Nanobody mutants against a bacterial HEPN domain-containing protein

The surface the binder covers is mostly helical. A greasy strip formed by Ala6, Val7, Ala10, Leu11, Leu13 and Tyr14 runs along it. Acidic Glu17 and Glu21 lie at one end, and basic Arg15 and Arg51 sit near Asp60. Glu131 and Lys134, close to the end of the chain, complete the patch. The target is a bacterial HEPN domain-containing protein, and the sequence shown may be one domain of it. All structures and binding calls here come from computation, not from experiment, so real binding remains unknown.

Target sequence: MKHDAAVGNALVLYRLESAGEKLTAAKDLLENKHYKDSVSRSYYAIFTAARALLATRQLDSSKHSGVISLFNQHFVKNGFICKDASKWLERAKLYREQADYGDFYIVSREEAEAQIKSATQFIEEVEKAIEKTK

The binder is a nanobody. Its residues are numbered sequentially along the chain shown, not by an antibody scheme.

Starting design: QVQLQESGGGLVQAGGSLRLSCAASGRTSSIVTMGWFRQAPGTEREFVAAITTSLASTYYADSVKGRFTISIDKAKNTVYLQMNSLKPEDTAVYYCAALVQLAENVFYAYWGQGTQVTVSS

In the starting model, CDR1 places Val32 on the target's Tyr14 and Thr33 on Ala10. In CDR2, Thr52, Leu55 and Ser57 all hydrogen-bond to Glu17, Leu55 through its backbone, while Tyr59 packs on Asn9, Leu13 and Lys134. In CDR3, Leu99 and Phe107 cover the greasy strip, Gln101 bonds to Tyr14, Asn105 bonds to Arg51, and Ala109 rests on Val7. Framework residues Phe37, Phe47 and Trp111 add packing at the edge. This is the first working design.

1. The first mutant is T33H/L55S, one mutation in CDR1 and one in CDR2. It is far less likely to bind, by the model, and the working design stays as it is. Thr33 packs on the target's Ala10, and Leu55 packs on Glu17 and Glu21 while its backbone bonds to Glu17. With His33 and Ser55 the model no longer settles on a reliable placement, so no new contacts can be read. Histidine is bulkier than threonine and may crowd Ala10, but the two mutations are not separated.

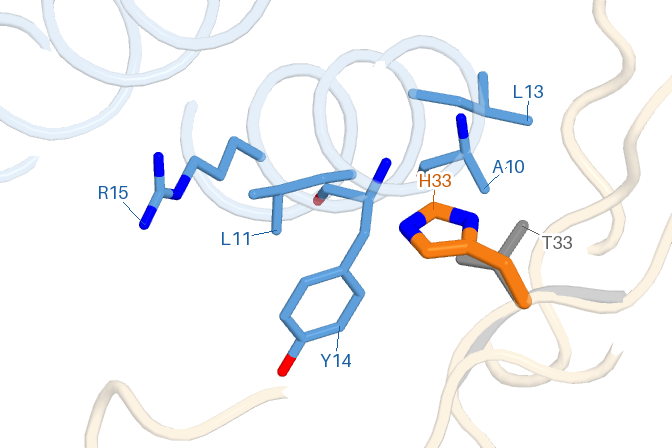
Close-up of T33H, laid onto the earlier design's pose, with the old side chain gray, the new one orange and the target's Ala10, Leu11, Leu13, Tyr14 and Arg15 blue. The close-ups each come from a single predicted structure, whose polar contacts are dashed; some don't hold up in repeat predictions, and the text doesn't count them.

2. The mutant S54E/S57M/Y59W changes three CDR2 positions. By the model it is about as likely to bind as the working design, and none of the three is carried forward. Ser54 makes only slight contact with Glu17 and Glu21; Glu54 brings a like charge close to Glu21. Ser57 gives up its hydrogen bond to Glu17, and Met57 packs on Leu13, Leu16 and Glu17 instead. Trp59 keeps the contacts of Tyr59 and adds Val12 and Ile130. The extra greasy packing may be offset by the lost bond and the unfavorable charge.

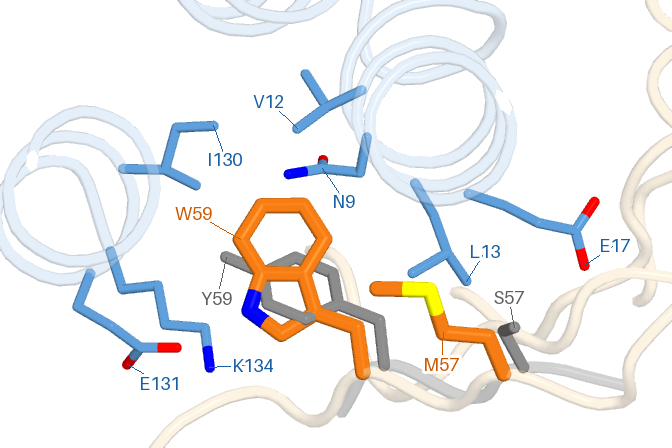
Close-up of Y59W and S57M with the target's Asn9, Val12, Leu13, Glu17, Ile130, Glu131 and Lys134.

3. The next mutant, S54E/Y108E/A109I, joins one CDR2 mutation to two in CDR3. The model makes it far less likely to bind, and the working design is unchanged. Ala109 packs on the target's Val7, whereas Tyr108 has no steady contact to lose. No dependable arrangement emerges for the new side chains. Glu54 was tolerated in the previous mutant, so it is unlikely to account for the whole drop by itself. Isoleucine is larger than alanine and may crowd Val7, though Glu108 could also contribute.

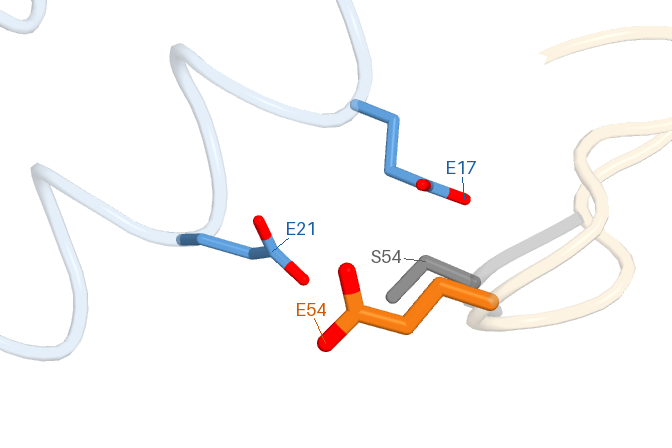
Close-up of S54E with the target's Glu17 and Glu21.

4. N105F/F107A alters two CDR3 positions. Binding becomes far less likely, by the model, and both mutations are dropped. In the working design Asn105 hydrogen-bonds to the target's Arg51 and packs against it, while Phe107 packs on Leu11 and Tyr14. The mutant has no trustworthy modelled interface to compare. Alanine is probably too small to replace the broad aromatic face of Phe107, and the side chain of Phe105 cannot make a hydrogen bond like asparagine's. Which loss matters more is not resolved.

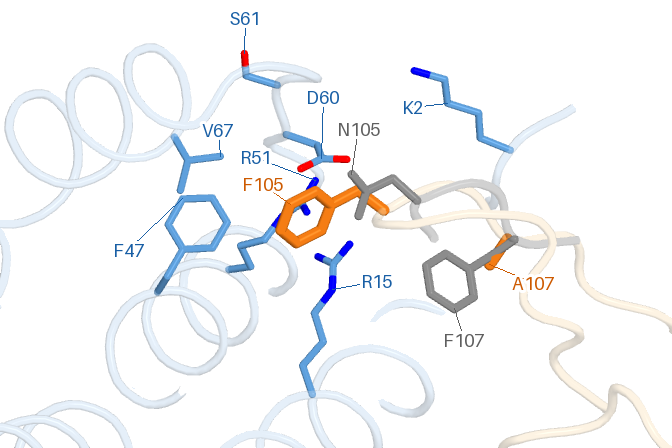
Close-up of N105F and F107A, laid onto the earlier design's pose, with the target's Lys2, Arg15, Phe47, Arg51, Asp60, Ser61 and Val67.

5. Mutant S54L/L99M pairs a CDR2 mutation with one in CDR3. It too is far less likely to bind, by the model, so neither mutation is kept. Ser54 lies at the edge of Glu17 and Glu21, and Leu99 packs on Ala10 and Leu11. The model cannot place the mutant with confidence. A greasy Leu54 is a poor chemical match for two acidic neighbors, which may be part of the cause. Met99 is still greasy and similar in size to leucine, so the contacts do not explain how much, if anything, it costs.

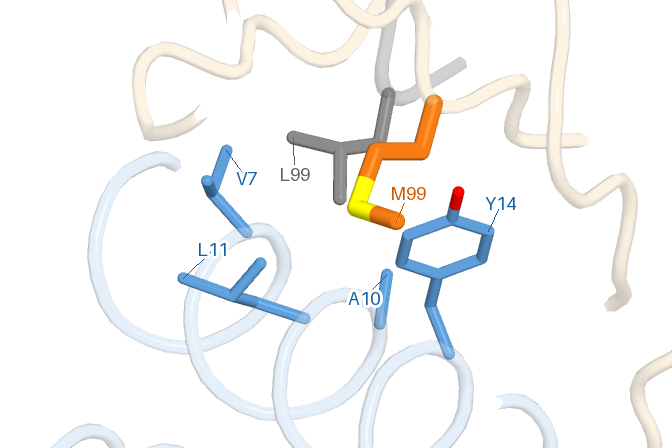
Close-up of L99M with the target's Val7, Ala10, Leu11 and Tyr14.

6. In N105R/Y108K, two CDR3 residues become basic. The mutant is far less likely to bind, by the model, and the working design stands. Asn105 is the residue that bonds to and packs on the target's Arg51; Tyr108 has no steady contact. Once both are replaced, the predicted docking is no longer reliable. Arg105 would put positive charge beside Arg51, and repulsion there is a plausible reason. Lys108 changes at the same time, so its share remains open.

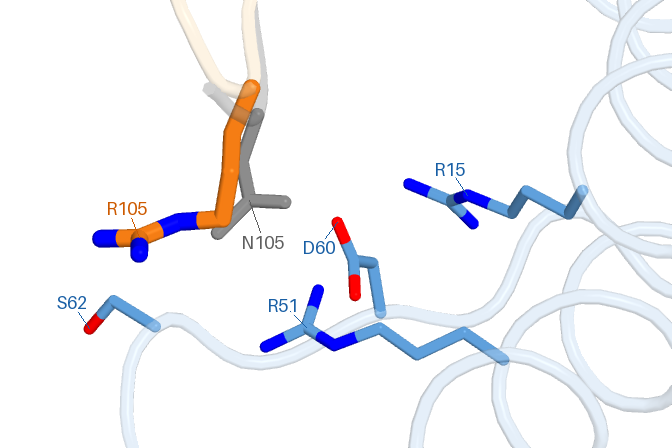
Close-up of N105R with the target's Arg15, Arg51, Asp60 and Ser62.

7. The mutant S54K/L55Y/S57N rewrites three positions in CDR2. It is more likely to bind, by the model, and all three mutations enter the working design. Lys54 forms a salt bridge with Glu21 where Ser54 had only slight contact. Tyr55 keeps the packing on Glu17 and Glu21 and hydrogen-bonds to Glu21, although the backbone bond from position 55 to Glu17 is gone. Asn57 preserves the hydrogen bond to Glu17. Positive charge and polar groups suit this acidic end of the target, a likely reason for the gain, but the three mutations are not tested apart.

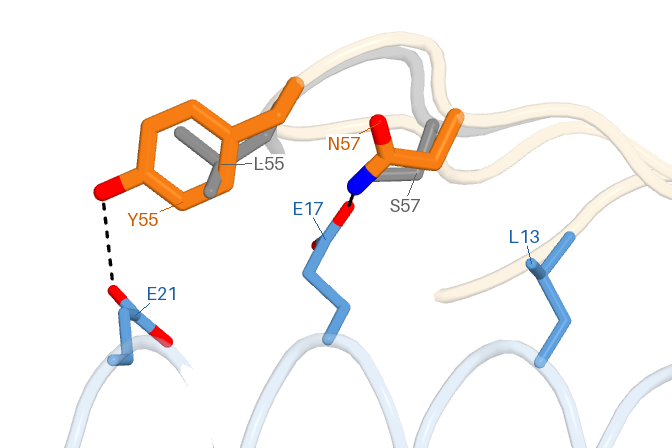
Close-up of L55Y and S57N with the target's Leu13, Glu17 and Glu21.

8. N57D/Y59F/N105K touches CDR2 twice and CDR3 once. By the model it is far less likely to bind, and the working design keeps Asn57, Tyr59 and Asn105. Those residues respectively bond to Glu17; pack on Asn9, Leu13, Ile130 and Lys134; and bond to Arg15, Arg51 and Asp60. The mutant yields no interface that can be read with confidence. Asp57 would face Glu17 with the same negative charge, which may push the surfaces apart. Phe59 and Lys105 could matter as well.

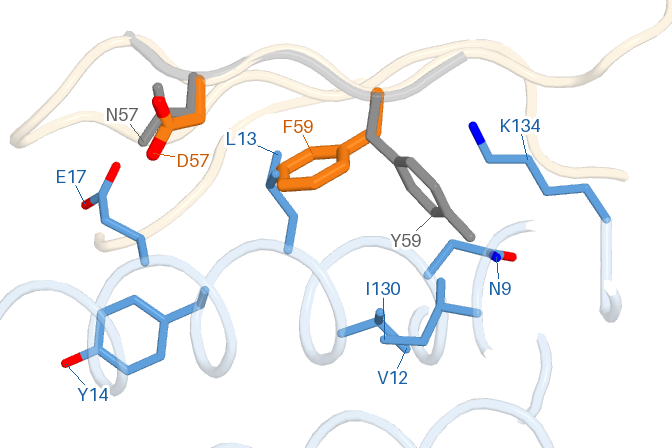
Close-up of Y59F and N57D, laid onto the earlier design's pose, with the target's Asn9, Val12, Leu13, Tyr14, Glu17, Ile130 and Lys134.

9. Y59H/L99Y combines a CDR2 mutation with a CDR3 mutation. The model again finds binding far less likely, and neither change is retained. Tyr59 packs on Asn9, Leu13, Ile130 and Lys134, and Leu99 sits on Ala10 and Leu11. Neither replacement has a firm modelled position. Tyrosine is larger and more polar than leucine, so Tyr99 may fit the greasy strip badly; the effect of His59 cannot be separated from it.

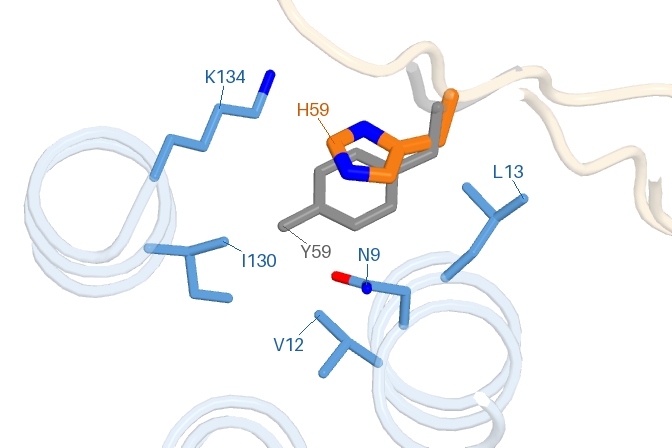
Close-up of Y59H with the target's Asn9, Val12, Leu13, Ile130 and Lys134.

10. The mutant T58Y/L99W enlarges one residue in CDR2 and one in CDR3. It is far less likely to bind, by the model, and the working design does not change. Thr58 only grazes the target's Leu13, while Leu99 packs on Ala10 and Leu11. The model gives no secure placement for either new ring. Tryptophan is much bulkier than leucine and may not fit the space over Ala10 and Leu11. Tyr58 is also bulky, so the blame cannot be assigned.

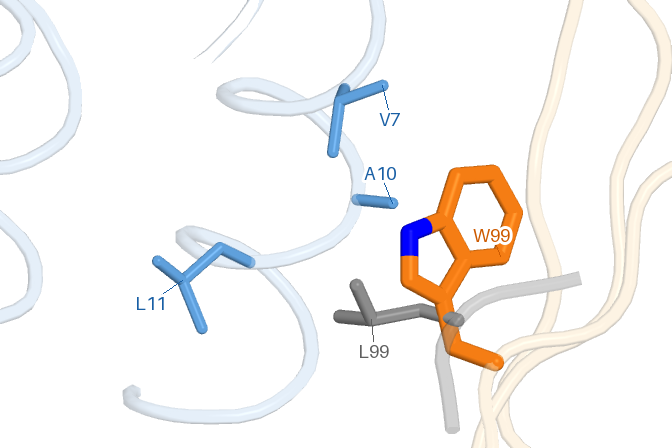
Close-up of L99W with the target's Val7, Ala10 and Leu11.

11. K54P/T58S/F107P has two mutations in CDR2 and one in CDR3. Binding is far less likely, by the model, and all three are set aside. Lys54 holds a salt bridge with Glu21, Thr58 has slight contact with Leu13, and Phe107 packs on Leu11 and Tyr14. The mutant's own contacts are too uncertain to describe. Proline has neither the charge of Lys54 nor the aromatic ring of Phe107, and those losses are a reasonable explanation, though an unseparated one.

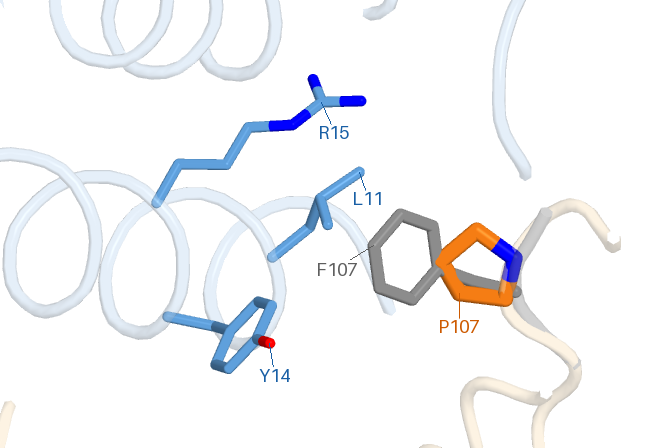
Close-up of F107P, laid onto the earlier design's pose, with the target's Leu11, Tyr14 and Arg15.

12. Y55G/Y108P makes one mutation in CDR2 and one in CDR3. It is far less likely to bind, by the model, and Tyr55 and Tyr108 remain. Here the new contacts can be compared. Gly55 regains a backbone hydrogen bond to Glu17 but loses the packing on Glu17 and Glu21 and the bond to Glu21. Position 108 has no steady contact before or after. Elsewhere, Gln101 stops packing on Tyr14, and Asn105 stops packing on Arg51. The missing side chain at 55 probably contributes, but Pro108 may disturb CDR3 and cannot be excluded.

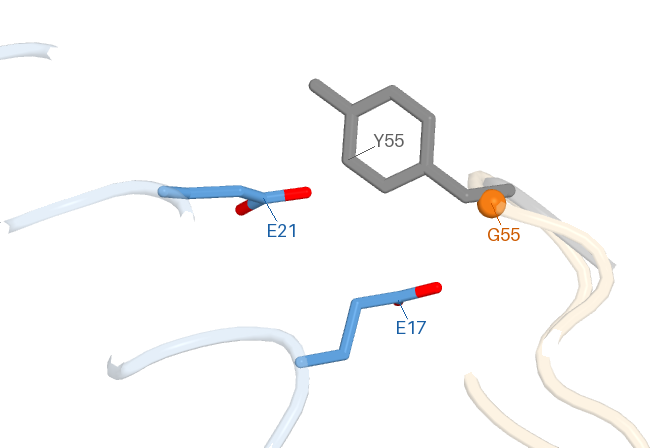
Close-up of Y55G with the target's Glu17 and Glu21.

13. T52H/L99G again links CDR2 with CDR3. The mutant is far less likely to bind, by the model, leaving the working design intact. Thr52 packs on Leu13 and Glu17 and hydrogen-bonds to Glu17; Leu99 packs on Ala10 and Leu11. With both replaced, the model finds no stable answer for how the chains meet. Glycine has no side chain to cover the greasy strip, a likely part of the loss. What His52 does alone is unknown.

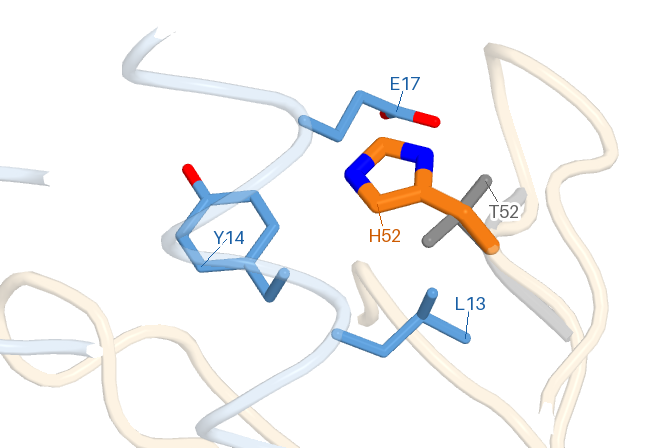
Close-up of T52H, laid onto the earlier design's pose, with the target's Leu13, Tyr14 and Glu17.

14. The mutant T33V/A103G has one mutation in CDR1 and one in CDR3. By the model it is more likely to bind, and both mutations join the working design. Val33 keeps the packing on Ala10 and adds Tyr14. Position 103 has no steady target contact with either residue. Tyr59 gains Val12, while Phe37 and Ala109 lose Val7 and Asn105 loses its packing on Arg51. Valine is greasier than threonine, which suits Ala10 and the ring of Tyr14, but a contribution from Gly103 is not ruled out.

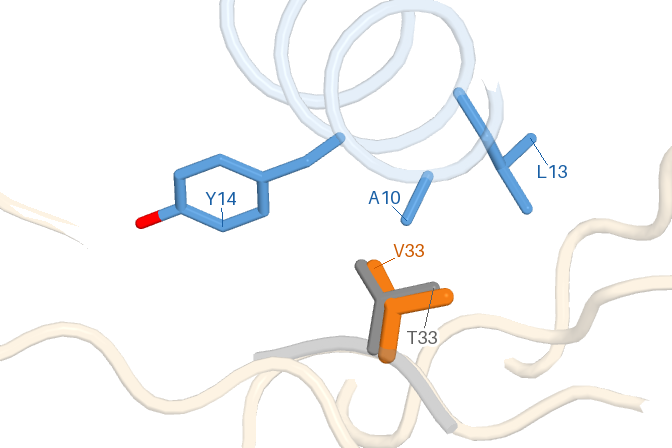
Close-up of T33V with the target's Ala10, Leu13 and Tyr14.

15. S30G/Y59D places one mutation in CDR1 and one in CDR2. It is more likely to bind, by the model, and both mutations are carried into the working design. Tyr59 packs on Val12, Leu13, Ile130 and Lys134; Asp59 keeps only Leu13 from that packing but forms a salt bridge with Lys134. Phe37, Ala109 and Trp111 gain packing on Val7, while Tyr60 loses its backbone bond to Lys134 and Asp62 its packing there. Opposite charges at 59 and Lys134 offer a likely reason. Position 30 has no steady contact, so any effect of Gly30 is unexplained.

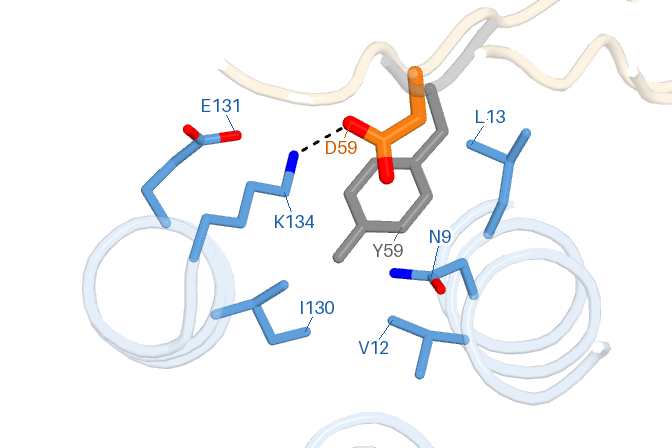
Close-up of Y59D with the target's Asn9, Val12, Leu13, Ile130, Glu131 and Lys134.

This last mutant is the overall best, and by the model it is far more likely to bind than the starting design. It carries S30G, T33V, S54K, L55Y, S57N, Y59D and A103G.

Final design: QVQLQESGGGLVQAGGSLRLSCAASGRTSGIVVMGWFRQAPGTEREFVAAITTKYANTDYADSVKGRFTISIDKAKNTVYLQMNSLKPEDTAVYYCAALVQLGENVFYAYWGQGTQVTVSS

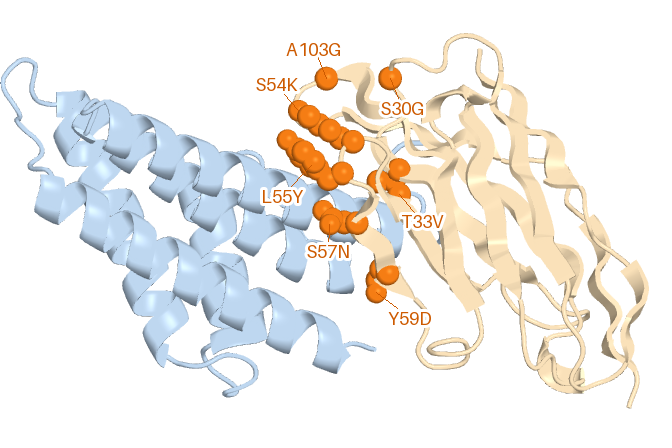
The whole final complex, with the target pale blue, the binder pale orange and the side chains that differ from the start shown as orange spheres.

What this target wants from a binder, as far as the predictions go, is a greasy center with matched charges around it. Over Ala10, Leu11 and Tyr14, they favor Val33, Leu99 and Phe107. Every mutant that replaces Leu99 or Phe107 fares far worse, though always alongside another mutation. Framework residues Phe37, Phe47 and Trp111 support the edge near Ala6, Val7 and Asn9, and Ala109 supplies a small contact on Val7.

At the acidic end, the predictions favor Lys54 facing Glu21, Tyr55 packing on Glu17 and Glu21, and hydrogen bonds from Thr52 and Asn57 to Glu17. Leucine or proline at 54, serine or glycine at 55, and aspartate at 57 all appear in much weaker mutants, but never alone. Position 59 is more flexible: tryptophan appears in a neutral mutant, and aspartate, which can pair with Lys134, in an improved one.

Near Arg15, Arg51 and Asp60, the polar, uncharged Asn105 is favored; phenylalanine, arginine and lysine there all come with large predicted losses. Gln101 adds a hydrogen bond to Tyr14. The safest reading is to keep Leu99, Asn105 and Phe107, place positive charge near Glu21, and avoid negative charge beside Glu17. Since most mutations came in groups, these are preferences to test singly, not settled rules.